# Pairing a minibinder with the strands of a pyridoxal phosphate biosynthetic protein

Exposed strands pose a chemical problem for a binder. Their backbone hydrogen-bonding groups are already satisfied by water, and their side chains can place greasy, polar and charged patches close together. A partner has to repay the cost of displacing that water. The target here is a pyridoxal phosphate biosynthetic protein from Rhodobacterales.

Target sequence: MTPIQMLRPAALAACLALPLPLAAQSVGECDWRARADAIPEPWEAHTMTFANGEVRIALLDTIEPAMVPFHLLVLAPPYDLVGGRTCRVVSWEGTRGFYGLSLEGVTAEYDPAVGLRLQLPAAVPDADGRETPMWLSVTINQATGQVGAALTPDY

Starting binder, an 89-residue minibinder: GIITVERPGVRVELDVSRNAGININIQPPPDSDLSVRIRPLERKDNVIRFEVRITDADGNARLFEYTYRYEDGEFKLVEERELPPDDDQ

The predicted pose of the binder on its target:
């Protein structure tokens, strides 16, 4: 006879509180934001290509909302069944764009673990509506079509 | 015009045109663990200057600066320098 069942401390489920990610910057499929007439003129200054033209980016200016109208277009492999490239739009929050975004500071890195990584000067508004400089990081996996984005402060 | 930079295990091509953006093609060997970063520094008139950083799997980086000038229908190397890597790397 064993007197059991006195008390058991609950097992500690120190399950992972993953530090949750900041919400990644919003990456969505191309929609109304990705119109050809949203690319500012001259187009040559607002587009770039990588990987022998297989990857293309373009600045998008949707005009509205006027404080945050800028987005980034990304076209990259893989191609769909009718030959269309993966098409993504990078925005700041939901479909709200950036306060500023420029291709004039772009760095490009091929990292075997990640694929293509781009870094661009960007800006978001602070609580007072003033510009806060940032770096937009964009990762592009050309094998899967996965596009990721994150912001970090610019000193 | 095309600029080609070759280092052991790394080939970088920049296709630079007057009216188009820059096409960057990085072609390490298939079994290479090298990371390669390209950063444009200057594009003015007929001159382009850029950095190439090559980082191995252990995180050791080498940094190079290239200056090319467009002359006689092609880009010609004006200067190549190896620099100390960035402090945050």
């Amino acid at each position: 006879m064993t007197p059991i069942q006195m008390l058991r401390p609950a097992a500690l489920a120190a399950c992972l509180a993953l530090p949750l990610p900041l919400a990644a910057q919003s990456v969505g499929e191309c929609d109304w934001r990705a119109r050809a007439d949203a690319i500012p003129e001259p187009w040559e200054a607002h587009t770039m290509t990588f990987a022998n033209g297989e990857v293309r980016i373009a600045l998008l200016d949707t005009i509205e909302p006027a404080m945050v109208p800028f987005h980034l277009l990304v076209l990259a492999p893989p191609y769909d069944l009718v030959g269309g490239r993966t098409c993504r739009v990078v925005s700041w929050e939901g479909t709200r764009g950036f306060y500023g975004l420029s291709l004039e500071g772009v760095t490009a890195e091929y990292d075997p673990a990640v694929g293509l990584r781009l870094q661009l000067p960007a800006a978001v508004p602070d609580a007072d509506g003033r510009e806060t400089p940032m770096w937009l990081s964009v990762t592009i996996n050309q094998a899967t079509g996965q596009v990721g984005a994150a912001l970090t402060p610019d000193y | 015009g095309i600029i080609t930079v070759e280092r052991p295990g790394v080939r970088v091509e920049l296709d630079v045109s007057r009216n188009a953006g820059i096409n960057i093609n990085i072609q390490p060997p298939p079994d290479s663990d090298l990371s390669v970063r390209i950063r444009p520094l200057e594009r003015k008139d007929n001159v382009i200057r850029f950095e190439v950083r090559i980082t191995d799997a252990d995180g050791n980086a080498r940094l190079f600066e290239y200056t090319y000038r467009y002359e006689d229908g092609e880009f010609k190397l004006v200067e190549e320098r190896e620099l100390p890597p960035d402090d945050d790397q």

Every structure and every gain, loss or tie described here comes from computation rather than measurement.

At the start, the binder's third strand pairs with the target's backbone at T49 and A51, and its fourth strand does so at A108 and Y110. All substitutions are in the binder, and each variant is compared with the parent sequence, the best design up to that point.

## Variant 1: N to F at position 25, I to D at position 38

Does this pair reduce how well the binder holds onto the target?

Result: Yes, the predicted hold is reduced. In the parent sequence, binder N25 rests on target N52 and binder I38 pairs with the backbone of target A108. The variant finds no reliable placement. Aspartate is a poor strand former and may unsettle the pairing, but the phenylalanine could also be responsible.

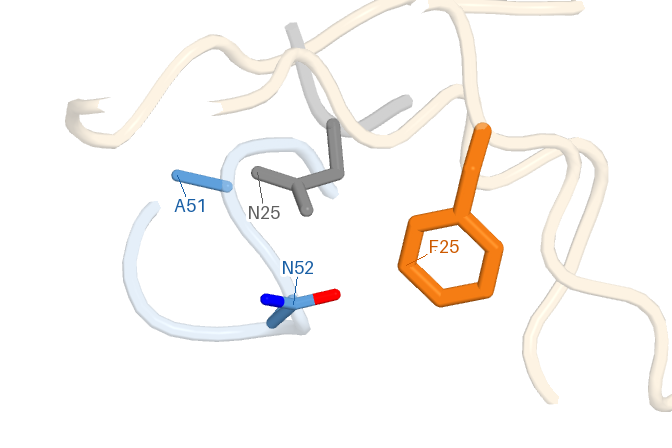
N to F at position 25 near target A51 and N52, with the variant laid onto the earlier pose (old side chain gray, new one orange, target residues blue). These views use one predicted model apiece and draw its polar contacts as dashes; the description keeps to bonds found in a majority of the models.

## Variant 2: N to D at position 23

With aspartate here, is binding tightened or loosened?

Result: Tightened, by the look of the prediction. Binder N23 only leans on target T49. D23 hydrogen-bonds to T49 and to the backbone of the target's N52 and G53, and also packs against F50 and N52. A carboxylate readily accepts bonds from hydroxyls and backbone amides, which probably outweighs the loss of binder I22's backbone bond to target T49. This variant becomes the parent sequence.

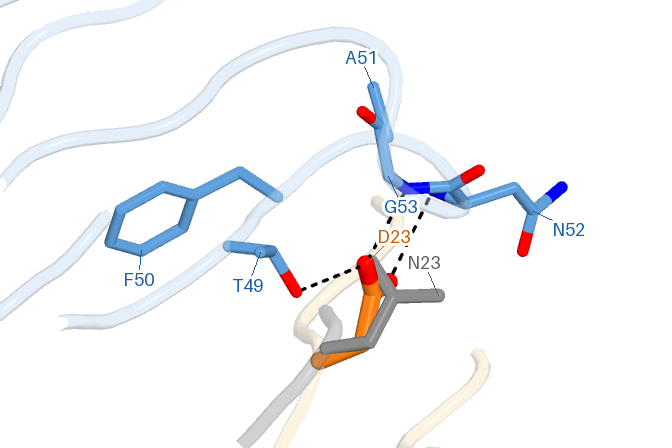
N to D at position 23, with target T49 through G53.

## Variant 3: V to R at position 36

Should we worry that this substitution might wreck binding?

Result: Yes, binding is predicted to worsen sharply. Binder V36 pairs with the backbone of target Y110, whereas with R36 the complex has no dependable model. Compact, branched valine suits a strand, and a long, charged side chain may not fit in its place.

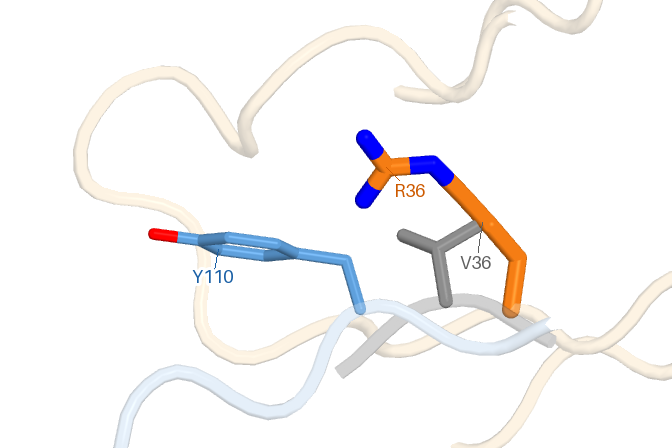
V to R at position 36, with target Y110.

## Variant 4: I to H at position 22, N to Y at position 25, R to T at position 39

Would ordering these substitutions give us a better binder?

Result: No, a worse one is expected. Binder position 22 still only grazes the target, and 39 still rests on target T107. Binder Y25 gives up asparagine's hydrogen bond to target N52, instead packing on F50 and A108 and pairing with the backbone of A51. Binder R37 gains a salt bridge to target E109. These gains leave the decline unexplained.

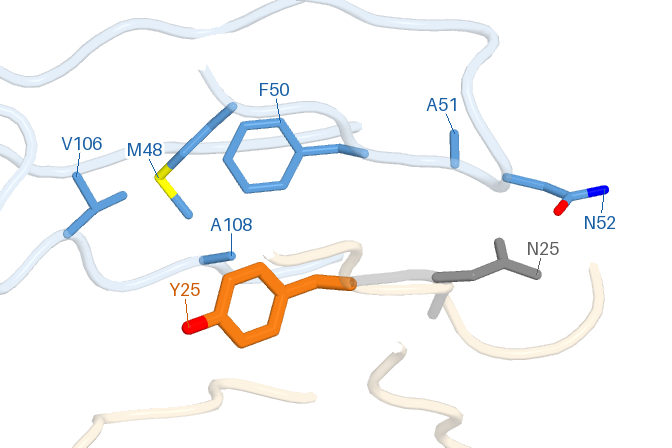
N to Y at position 25, with target residues including F50, A51, N52 and A108.

## Variant 5: N to R at position 19, R to W at position 37

Is this variant a weaker or stronger partner for the target?

Result: Weaker, the model suggests. Binder loop position 19 brushes target E44 as before, and binder W37 lies on target T107 and E109 as R37 does. Removing a positive charge beside E109 may be costly, though the two substitutions cannot be separated.

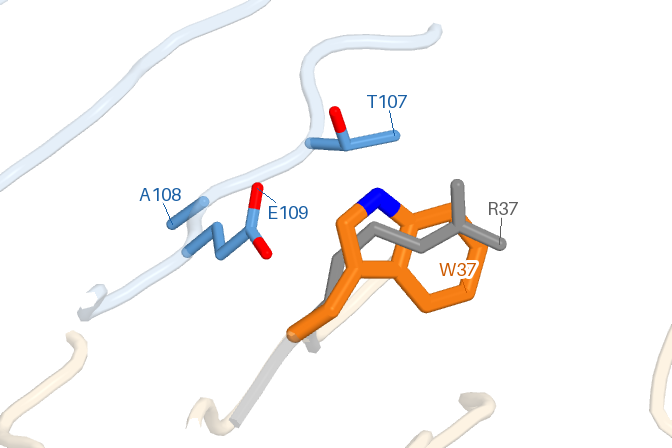
R to W at position 37, with target T107, A108 and E109.

## Variant 6: R to A at position 39

Does alanine here reduce the binder's hold?

Result: Yes, the computed hold is reduced. Binder position 39 still packs on target T107, and binder S35 even gains hydrogen bonds to target E109 and the Y110 backbone. Arginine's longer chain may cover T107 better, or its charge may suit this acidic target.

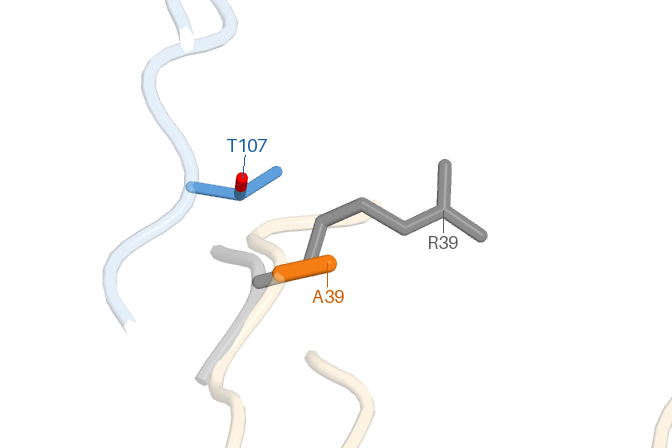
R to A at position 39, with target T107.

## Variant 7: I to N at position 24

With asparagine here, is binding tightened or loosened?

Result: Loosened, in the prediction. Binder I24 packs on target M48, F50 and A108 while pairing with the backbone of T49 and A51. N24 instead rests on target N52, the binder shifts, and its D23 loses the bond to target T49. A polar amide seems a poor replacement on this hydrophobic patch.

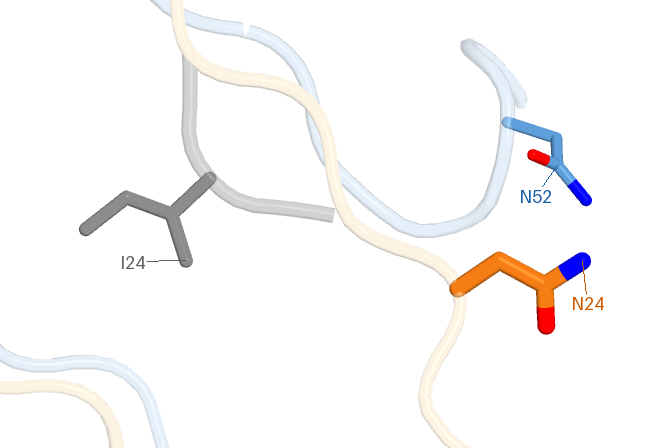
I to N at position 24 near target N52, with the old binder laid onto the new pose.

## Variant 8: P to M at position 28, V to I at position 36, I to L at position 38

Is there reason to fear that this trio will wreck binding?

Result: Yes, predicted binding falls steeply. Binder M28 still packs on target Y110, and binder I36 and L38 keep the backbone pairing with target Y110 and A108. Binder I26 loses touch with target E109, which hardly explains so large a drop. Even conservative substitutions may disturb closely fitted strands.

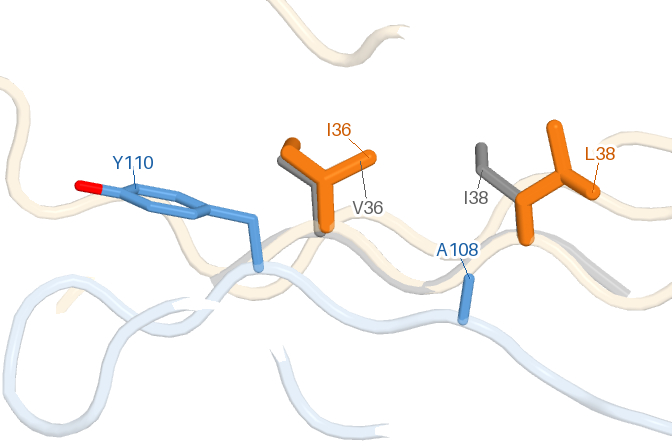
V to I at position 36 and I to L at position 38, with target A108 and Y110.

## Variant 9: L to M at position 34, S to E at position 35

Would ordering this pair give us a better binder?

Result: No, a far worse one is predicted. Binder loop position 34 skims target Y110 and P112 either way. At binder position 35, a lightly touching serine gives way to a negative charge near the target's acidic E109 and D111. Repulsion is the likely cause, although it is not tested alone.

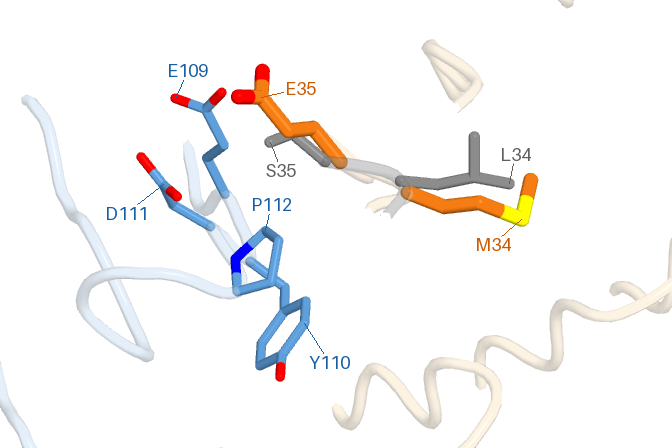
S to E at position 35 and L to M at position 34, with target E109 through P112.

## Variant 10: I to N at position 22, S to W at position 35, P to I at position 40

Is this variant a weaker or stronger partner?

Result: Much weaker, it appears from the model. All three original residues sit in binder strands and make only glancing contact with the target, yet the variant has no trustworthy placement. Tryptophan's bulk is one possible cause among several.

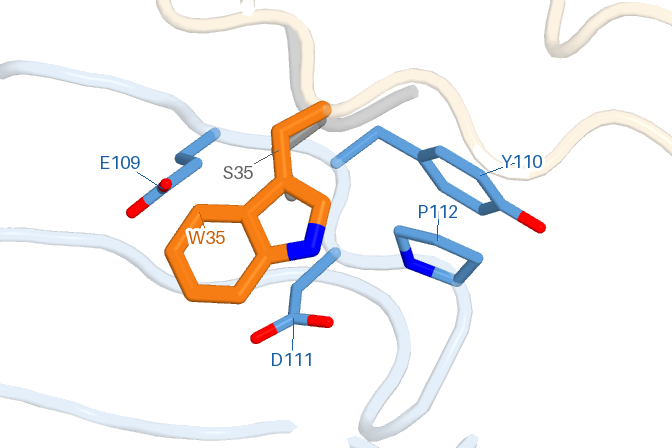
S to W at position 35, with target E109 through P112.

## Variant 11: P to Q at position 28, P to R at position 40

Does replacing these prolines reduce the binder's hold?

Result: Yes, the predicted hold is greatly reduced. Binder Q28 loses proline's packing on target Y110, and binder R40 only grazes target G105 and V106. Binder I24 also comes away from target M48 and A108. Lost nonpolar contact plausibly contributes, as may the loss of proline's rigidity.

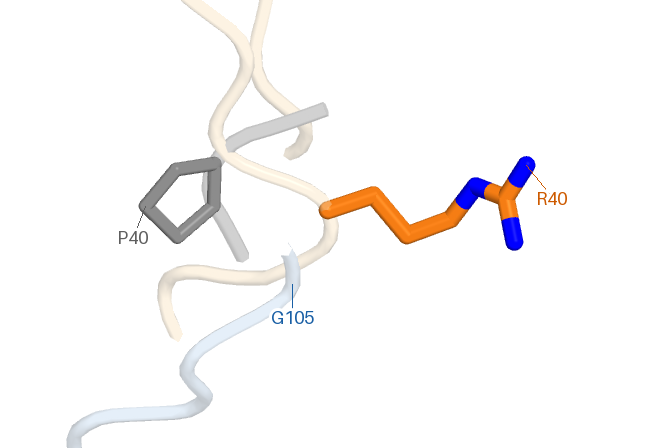
P to R at position 40 near target G105, with the old binder laid onto the new pose.

## Variant 12: G to F at position 21, I to L at position 22

With this pair, is binding tightened or loosened?

Result: Tightened, according to the computation. Binder G21 has no steady contact, while F21 brushes target M48. Binder L22 packs on E44 in the target's helix and restores the backbone bond to T49, and binder N19 now hydrogen-bonds to E44. This wider footprint seems to outweigh binder D23's reduced contact with target F50 and N52. Both substitutions enter the parent sequence.

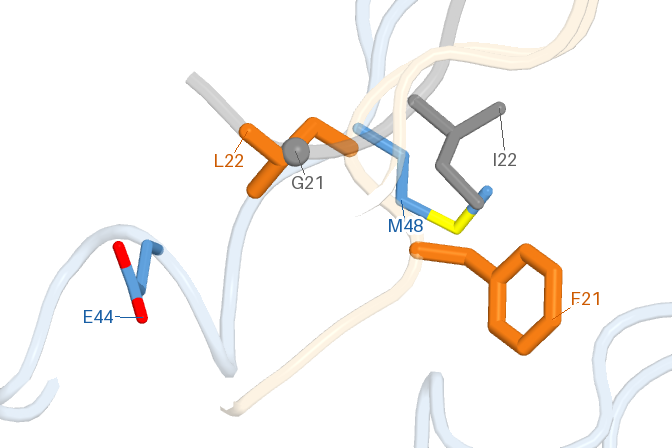
I to L at position 22 and G to F at position 21, with target E44 and M48.

## Variant 13: L to N at position 34, I to V at position 38

Should we worry that this pair might wreck binding?

Result: No, it is predicted to enhance it. Binder N34 skims target Y110 and P112 as leucine does, and binder V38 keeps the pairing with target A108. Elsewhere, binder A20 settles on target E44 and binder D23 regains target F50. The smaller valine may let the strands seat better, but neither substitution is isolated. Both are carried forward.

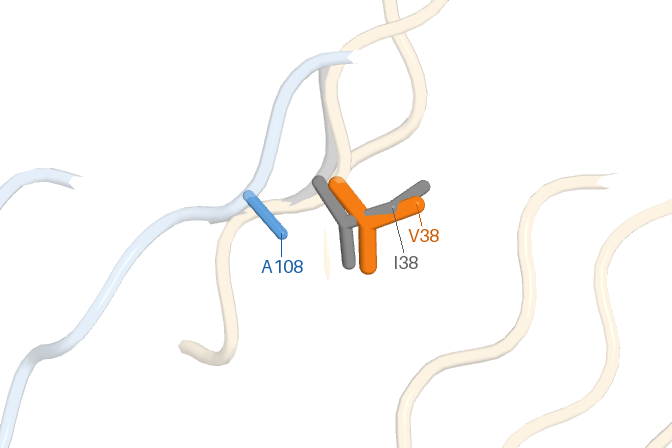
I to V at position 38, with target A108.

## Variant 14: E to Q at position 13, P to I at position 40

Would ordering this pair give us a better binder?

Result: No, the expected binder is far worse. Binder position 13 stays clear of the target, and 40 still only grazes target V106. Binder S17, A20 and L22 lose their contacts with target E44, while binder F21 moves onto target W43 and E44. That distant rearrangement may be the cost.

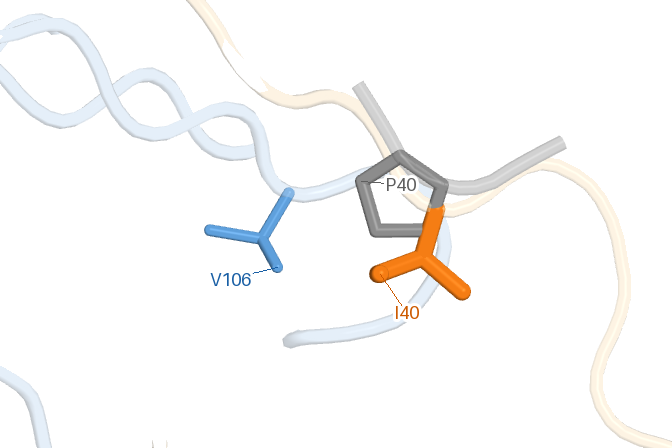
P to I at position 40, with target V106.

## Variant 15: N to L at position 19, P to I at position 28, S to I at position 35

Is this variant a weaker or stronger partner?

Result: Stronger, the prediction suggests. Binder L19 trades a hydrogen bond to target E44 for packing, and binder I28 keeps proline's contact with target Y110. Binder I35 packs on target E109 and D111, which serine hardly reaches. Uncharged side chains can lie along the carbon stems of acidic residues without repulsion, which may explain the gain. All three enter the parent sequence.

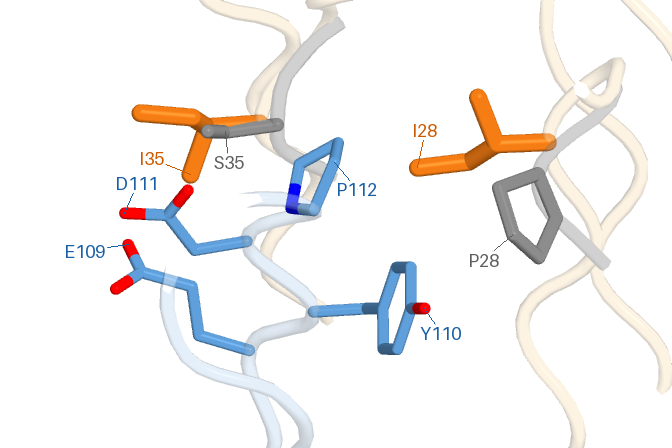
S to I at position 35 and P to I at position 28, with target E109 through P112.

## Variant 16: P to I at position 40

Does this substitution alone reduce the binder's hold?

Result: Yes, the modelled hold is reduced. Unlike proline, isoleucine has a backbone amide hydrogen, and binder I40 now pairs with and packs on target V106. However, binder S17 and L22 lose contact with target E44, as in variant 14. Proline may maintain a shape that serves the interface as a whole.

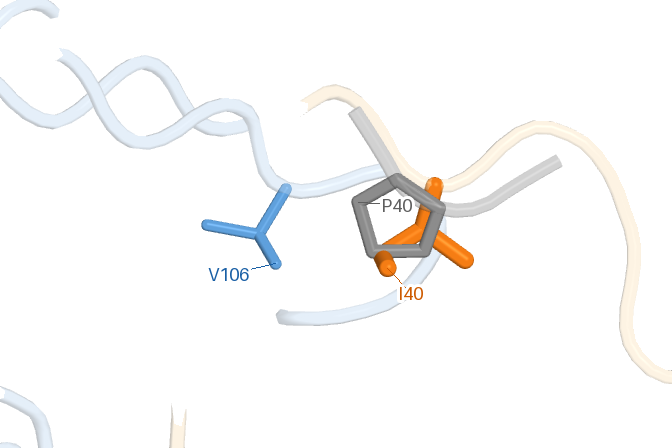
P to I at position 40, with target V106.

## Variant 17: I to V at position 35

With valine here, is binding tightened or loosened?

Result: Seemingly neither, in the prediction. Binder V35 packs on target E109 and D111 just as I35 does, so isoleucine's extra carbon appears dispensable. The parent sequence keeps I35.

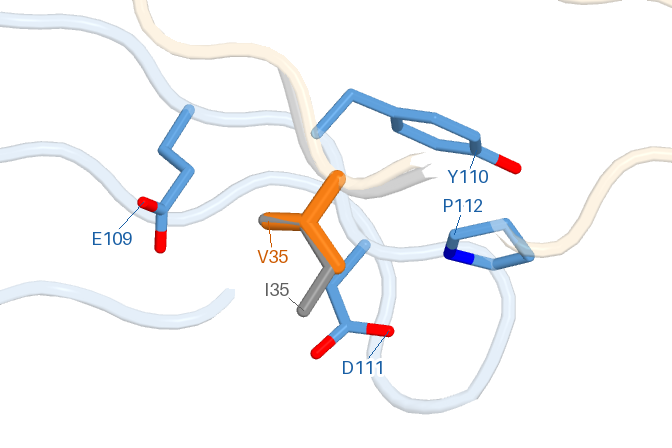
I to V at position 35, with target E109 through P112.

## Variant 18: A to G at position 20, I to V at position 35

Should we fear that this pair will wreck binding?

Result: No, it seems to leave predicted binding alone. Binder V35 keeps its packing. Binder G20 has less contact with target E44 than alanine, and binder S17 loses its hydrogen bond there, so this loop apparently tolerates some slack. The parent sequence stays.

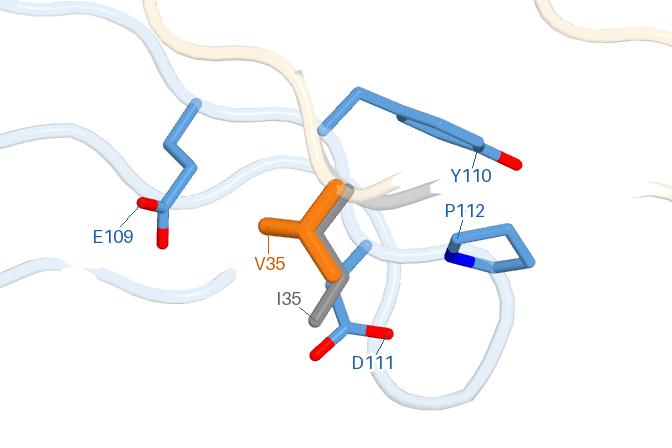
I to V at position 35, with target E109 through P112.

## The overall best design

Variant 15 is the best design, with a confidently modelled interface and far better predicted binding than the start. It carries L19, F21, L22, D23, I28, N34, I35 and V38.

Final sequence: GIITVERPGVRVELDVSRLAFLDINIQIPPDSDNIVRVRPLERKDNVIRFEVRITDADGNARLFEYTYRYEDGEFKLVEERELPPDDDQ

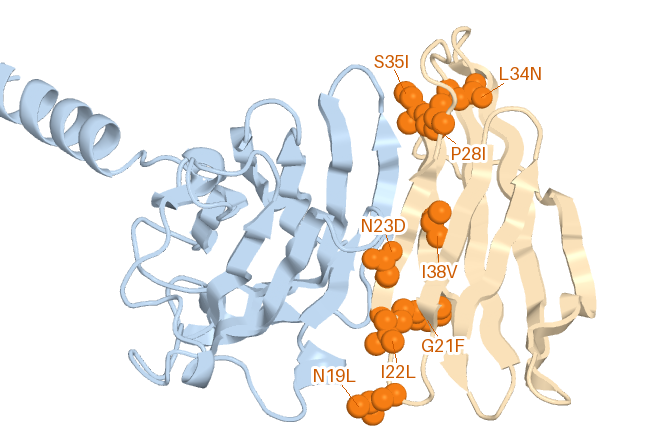
The final complex, with the target pale blue, the binder pale orange and side chains that differ from the start as orange spheres.

## What this target wants from a binder

The predictions favor two paired strands, with binder L22 and I24 bonding to the target's backbone at T49 and A51, and binder V36 and V38 at Y110 and A108. Binder position 24 should be hydrophobic to cover target M48, F50 and A108, and position 23 suits an aspartate that bonds to target T49 and the N52–G53 loop.

Around these, the predictions favor nonpolar binder residues: leucines at 19 and 22 against target E44, isoleucines at 26 and 28 against target Y110, and isoleucine or valine at 35 over target E109 and D111. Much of this support comes from grouped substitutions. Binder R37 and R39 are best kept along target T107 and E109, where binder R53 adds a salt bridge to E109.

The clearest things to avoid in the binder are asparagine at 24, arginine at 36, alanine at 39 and isoleucine in place of P40. Grouped substitutions also argue, less firmly, against an acid at 35 or 38 and an aromatic ring at 25.